# Interface changes in a nanobody designed against a carrier domain-containing protein

The target is a carrier domain-containing protein from the PVC group.

Target sequence: MTQQEIIEKLRTMMRKSSQAQVNWDSVNADSAIASLGFDSLSILDLVYDIQQEFGFEFEAEELVGVKTVGQLATFLEKKQK

Starting nanobody, numbered sequentially along the chain: QVQLQESGGGLVQPGGSLRLSCAASGSITSINKVGWYRQAPGKQREPVAISRPGGVTLYAEPVKGRFTISRDNAQNKVYLQMNSLKPEDTAVYYCWLLDMRRGERSWGQGTQVTVSS

Modelled complex:
Amino acid sequence: MTQQEIIEKLRTMMRKSSQAQVNWDSVNADSAIASLGFDSLSILDLVYDIQQEFGFEFEAEELVGVKTVGQLATFLEKKQK
Amino acid sequence: QVQLQESGGGLVQPGGSLRLSCAASGSITSINKVGWYRQAPGKQREPVAISRPGGVTLYAEPVKGRFTISRDNAQNKVYLQMNSLKPEDTAVYYCWLLDMRRGERSWGQGTQVTVSS
């Protein structure tokens, strides 16, 4: 999958899981994950959603320093290889 | 669409235990996420625990090792077993359900837990 395709999947997954009132149509690569209603617990929940959707495993600790949707998509793009 | 009602709150001494229950008016299925959050007076609401599809349970750091989320899908109930309670656990506790198929969220009206030192 390309980075853009990964971002679209992430947007759909985050929209279902977030309780925050967010304009999801405006979410892009530069959007901060924290601004989308994700805290430390909901990030762990998102990790499990991602692992199930993409079919590979990783530890939440590998996301240290990942702060935007685009950075998360780049991380996932690398994991596909 | 699903209505949720919490119960089991009350006053307990530090170190004590409580078990919260959450009754759902509709079906809880294995594909739903269910969870708990809490809010103390003058503080922001914070997550407590999540029970995911497939049986994985997740906990906020302040409650790890002390609280256990569980569910009984046949009886449409969600539980939160709270052990080793601390004054910091004093809050209104809310259960919630996410219907993953419909994308619908439901939450309850809350039950008060008070841990008195």

All structures and binding effects described here are computed, not measured.

## 1. K33R and Y59R

Binder K33, in CDR1, forms salt bridges with target D45 and D49, while Y59, in CDR2, only grazes target L41. The candidate ranks much lower than the parent sequence, here the starting nanobody, and has no reliable binding pose. Arginine keeps the charge at 33, so either its bulkier tip or the added charge at 59 may be responsible.

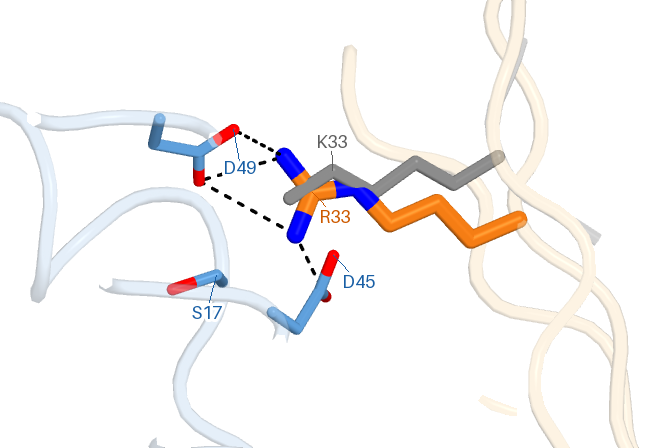
K33R near target S17, D45 and D49, with the old side chain gray, the new one orange and target residues blue. The close-ups each come from a single predicted structure, whose polar contacts are dashed; only those that persist from model to model count as bonds in the text.

## 2. K33N and W96L

This candidate replaces the salt-bridging K33 along with CDR3 residue W96, which has no consistent target contact. Predicted affinity is far lower, and the complex is uncertain. Asparagine is short and neutral, and removing tryptophan could also disturb the nanobody itself.

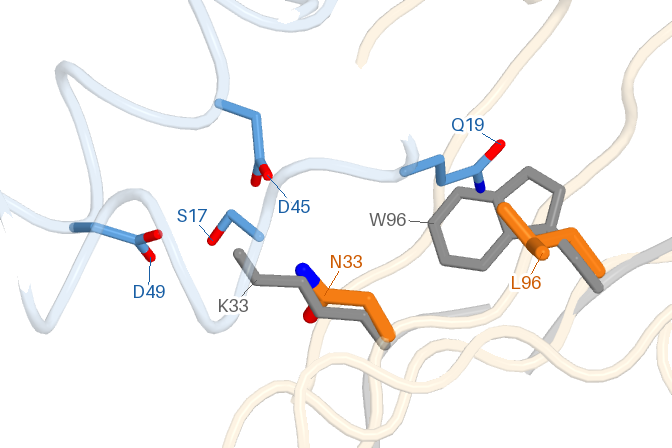
K33N and W96L laid onto the parent pose, with target S17, Q19, D45 and D49.

## 3. L58Q and R105N

In CDR2, L58 rests against target L44, D45 and Y48. In CDR3, R105 touches target Q19 and hydrogen-bonds to the S17 backbone. The changes are predicted to be very harmful, leaving the binder without a dependable placement. Glutamine probably suits the largely nonpolar patch poorly, and asparagine lacks arginine's reach.

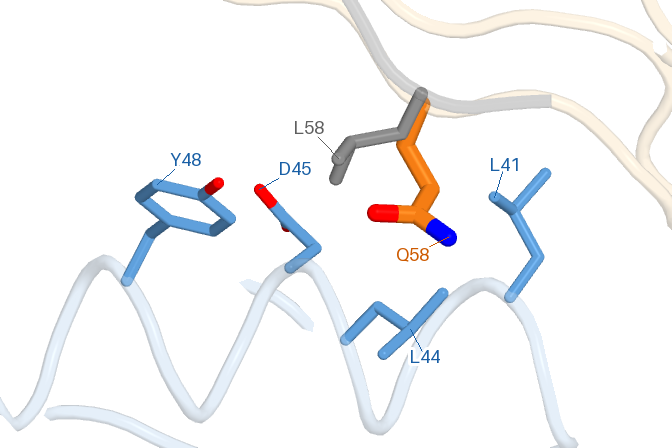
L58Q laid onto the parent pose, with target L41, L44, D45 and Y48.

## 4. R52L and V56F

CDR2 residue R52 forms salt bridges with target D45 and D49 and hydrogen bonds with Q52 and the D45 backbone. Both it and binder V56 lie against target Y48. This candidate ranks far worse, with no trustworthy pose. Leucine cannot pair with the aspartates, a plausible cause, although phenylalanine may contribute.

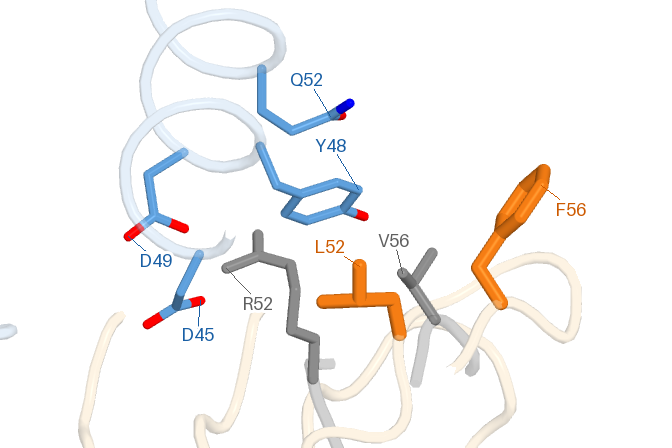
R52L and V56F with target D45, Y48, D49 and Q52.

## 5. V56Y and L58M

Both binder residues contact target Y48, and L58 also meets L44 and D45. The pair ranks lower, and its binding geometry is unresolved. The charged residues are intact, so the loss may reflect side-chain shape around Y48.

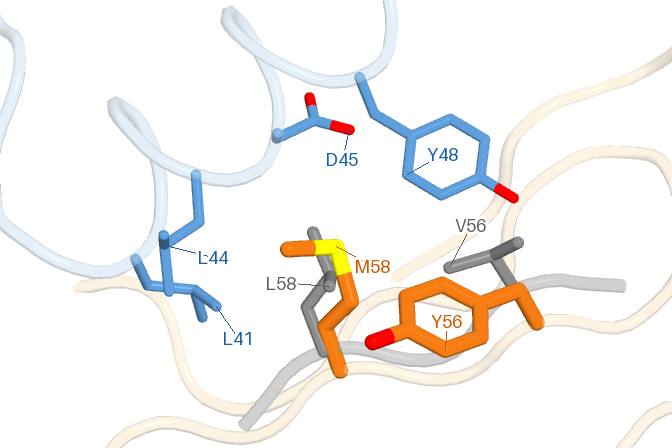
V56Y and L58M with target L41, L44, D45 and Y48.

## 6. R52W and L58S

These changes replace the arginine that pairs with target D45 and D49 and the leucine that covers target L44 and Y48. Predicted affinity is much lower, and no clear pose emerges. Tryptophan supplies no charge and serine little nonpolar surface, so both interactions probably suffer.

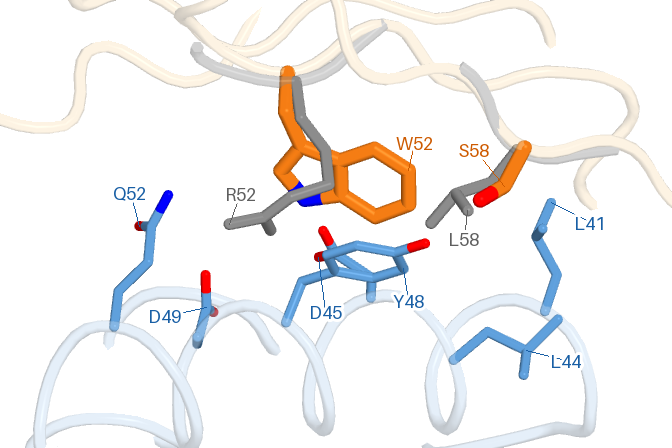
R52W and L58S laid onto the parent pose, with target L41, L44, D45, Y48, D49 and Q52.

## 7. R52H and V56L

Binder R52, the partner of the target aspartates, changes together with V56, which touches target Y48. The candidate ranks far below the parent sequence and cannot be placed reliably. Histidine, shorter and mostly neutral, is likely a weak substitute for arginine.

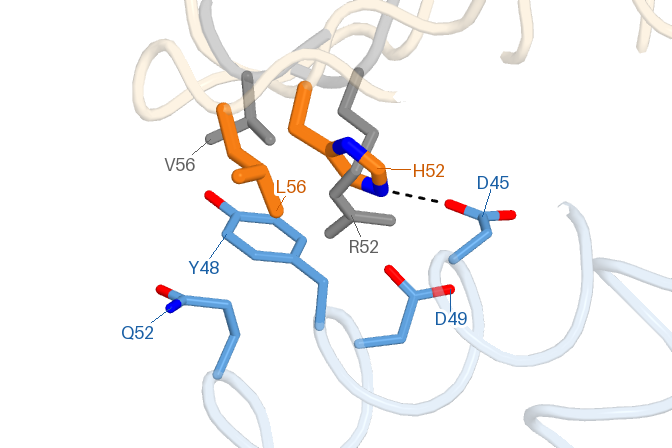
R52H and V56L with target D45, Y48, D49 and Q52.

## 8. K33R and R52Y

Both binder residues that form salt bridges with target D45 and D49 are exchanged. The combination is predicted to be strongly harmful, and the pose is uncertain. One inference is that arginine at 33 cannot make up for a neutral residue at 52.

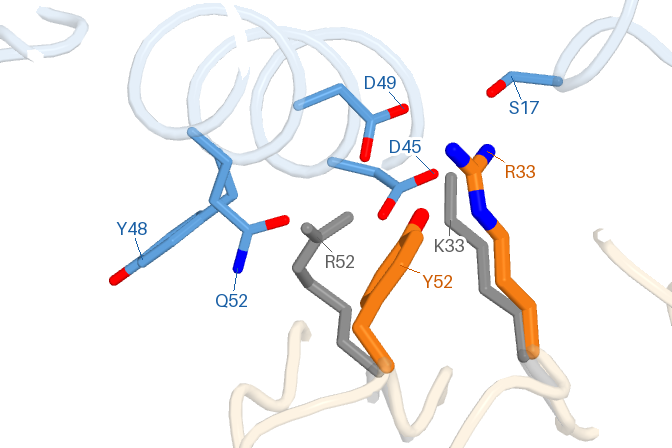
K33R and R52Y laid onto the parent pose, with target S17, D45, Y48, D49 and Q52.

## 9. R52A and V56G

This candidate trims binder R52 and V56, which share target Y48, with R52 also reaching D45, D49 and Q52. It ranks much worse and lacks a credible pose. Charge and contact surface disappear together, and glycine may loosen CDR2.

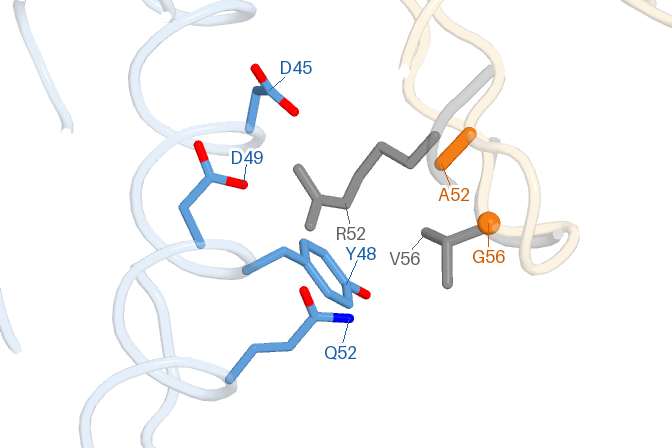
R52A and V56G laid onto the parent pose, with target D45, Y48, D49 and Q52.

## 10. K33H and R52P

Histidine and proline replace the binder's partners for target D45 and D49. Predicted affinity is lower, with no well-defined complex. Lost charge pairing is the likely cause, but the contacts do not explain why the drop is milder than for other changes at these positions.

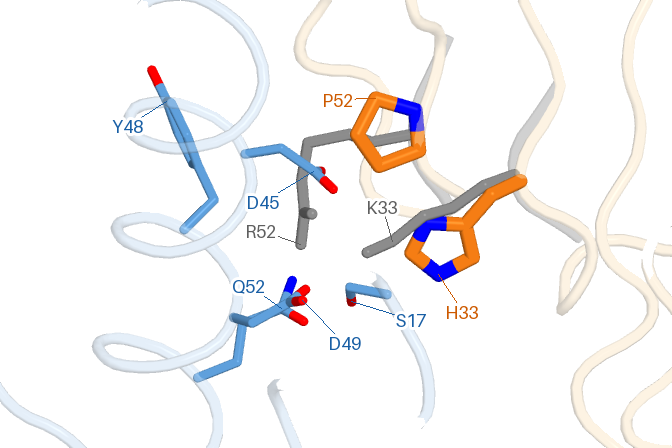
K33H and R52P laid onto the parent pose, with target S17, D45, Y48, D49 and Q52.

## 11. K33M and R52S

The same binder residues, both paired with target D45 and D49, become neutral. The candidate ranks far lower, and its placement is unreliable. Methionine approximates lysine's length but not its charge, so the aspartates are presumably left without partners.

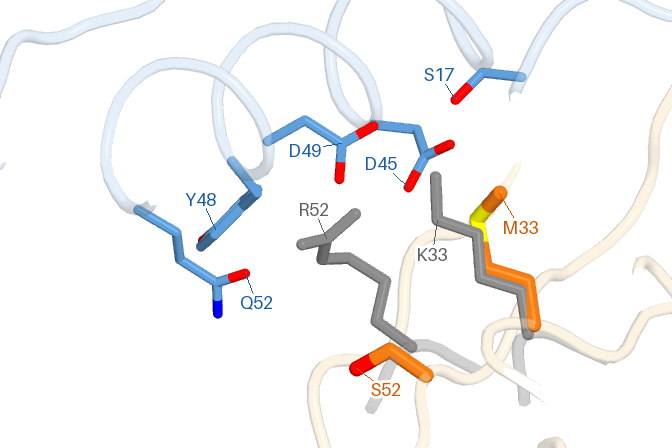
K33M and R52S laid onto the parent pose, with target S17, D45, Y48, D49 and Q52.

## 12. I50W and V56E

In CDR2, I50 contacts target L41 and D45, and V56 contacts target Y48. The candidate ranks higher and becomes the parent sequence.

W50 keeps the isoleucine's contacts and extends to target S17, Q19 and S42, while E56 still lies against Y48. Binder K33 gains a hydrogen bond to the target K16 backbone, and framework Y37 gains one to target D39. Binder R105 loses its bond to the S17 backbone. The broad indole ring may fill space that isoleucine leaves open, although neither change is tested alone.

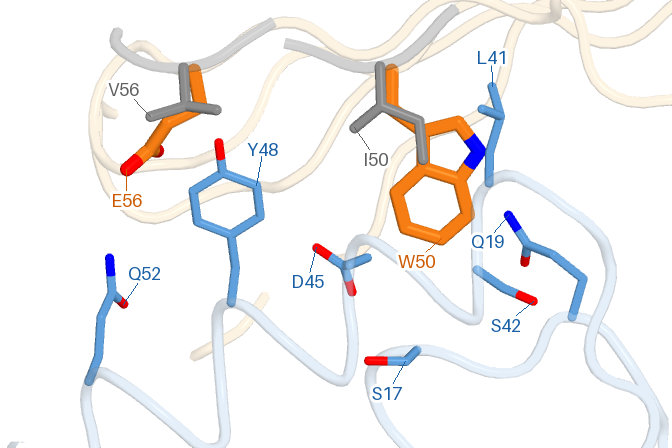
I50W and V56E with target S17, Q19, L41, S42, D45, Y48 and Q52.

## 13. R52I and L58R

In the new parent sequence, R52 still pairs with target D45 and D49, and L58 touches target L41, L44, D45 and Y48. These changes are predicted to be very harmful, and no convincing pose remains. Moving the positive charge to 58 probably fails to restore the salt bridges while placing it among nonpolar residues.

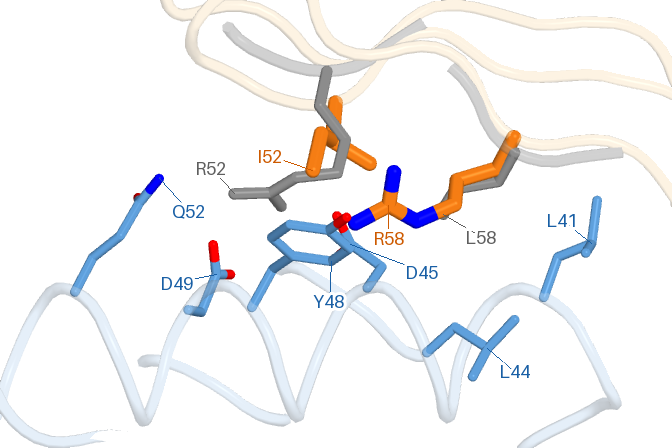
R52I and L58R laid onto the parent pose, with target L41, L44, D45, Y48, D49 and Q52.

## 14. W50Y and L98Y

Binder W50 spans target S17, Q19, L41, S42 and D45, and L98, in CDR3, touches target K16. With tyrosine at both positions, the design ranks much worse and its pose is in doubt. The smaller ring may fit less well at 50, or the bulkier residue at 98 may crowd K16.

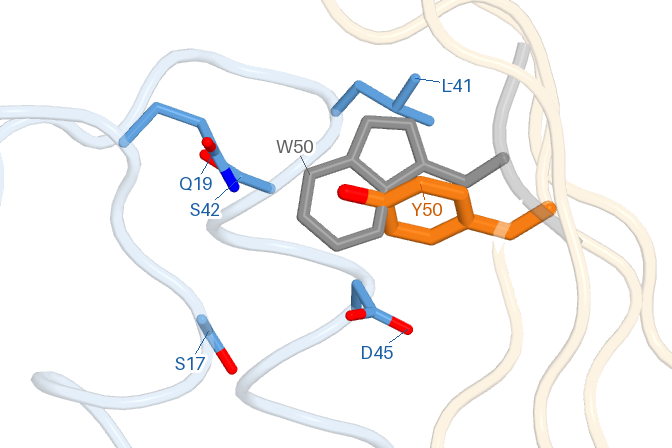
W50Y with target S17, Q19, L41, S42 and D45.

## 15. R102T and G103A

Neither of these CDR3 residues contacts the target consistently. Predicted affinity is higher, and both changes enter the parent sequence.

A103 now meets target R15 and K16, and the binder M100 backbone hydrogen-bonds to K16. T102 still has no stable contact. Alanine may add surface and stiffen the loop, and removing arginine may ease repulsion from this basic patch, but the effects cannot be separated.

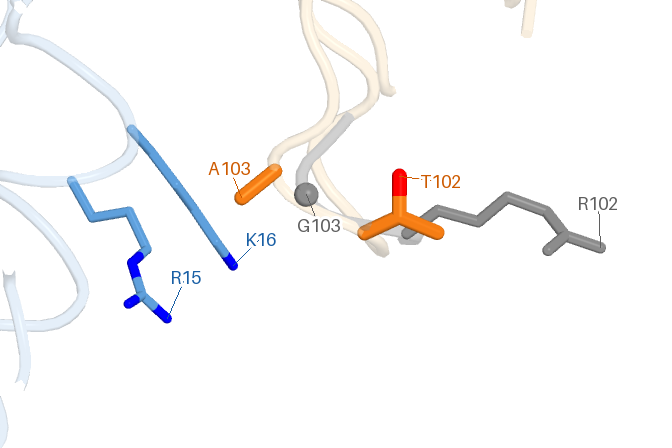
R102T and G103A with target R15 and K16.

## 16. R52A and E56Q

Binder R52 pairs with target D45 and D49, and E56 now hydrogen-bonds to target Q52. Both touch target Y48. The candidate ranks far lower and yields no dependable pose. Glutamine can still form hydrogen bonds, so the missing arginine is the likelier cause.

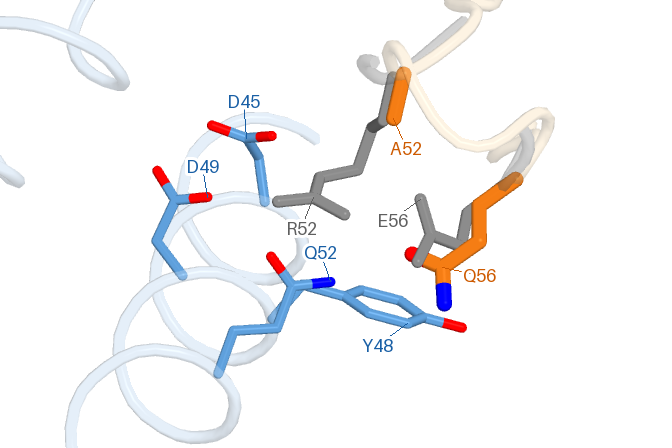
R52A and E56Q laid onto the parent pose, with target D45, Y48, D49 and Q52.

## Best design

Candidate 15 is the best overall, carrying I50W, V56E, R102T and G103A. It ranks far higher than the starting nanobody, and its interface is predicted with confidence.

Final sequence: QVQLQESGGGLVQPGGSLRLSCAASGSITSINKVGWYRQAPGKQREPVAWSRPGGETLYAEPVKGRFTISRDNAQNKVYLQMNSLKPEDTAVYYCWLLDMRTAERSWGQGTQVTVSS

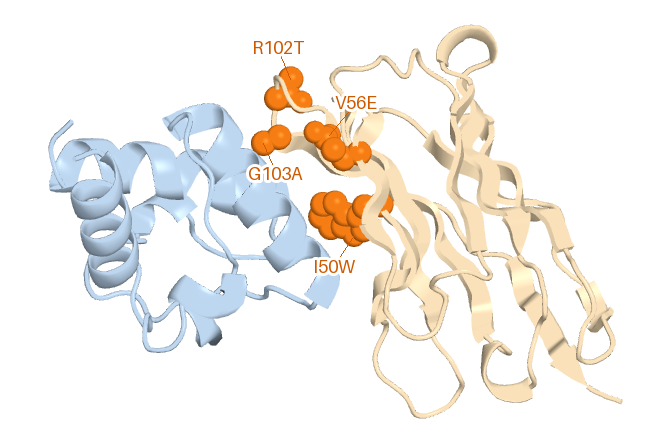
The final complex, with the target pale blue, the binder pale orange and side chains that differ from the start as orange spheres.

## What the predictions favor

Because every candidate carries paired changes, preferences at single positions are inferences. The predictions favor binder K33 and R52, long positive side chains facing target D45 and D49. Every candidate that replaces either ranks lower, even with arginine at 33.

Around these salt bridges, they favor a large aromatic residue, W50, reaching from target L41 toward S17 and Q19, and a nonpolar L58 against target L41, L44 and Y48. Position 56 accommodates glutamate, which contacts target Y48 and Q52. Framework Y37 and P47 meet target D39.

In CDR3, the favored design has neutral T102 and small A103 near target R15 and K16. Binder L98 and M100 also engage K16, while R105 hydrogen-bonds to target Q19 and the backbone of R15 and S18.

The predictions argue against removing the charge at 33 or 52, placing polar or charged residues at 58, and combining tyrosines at 50 and 98.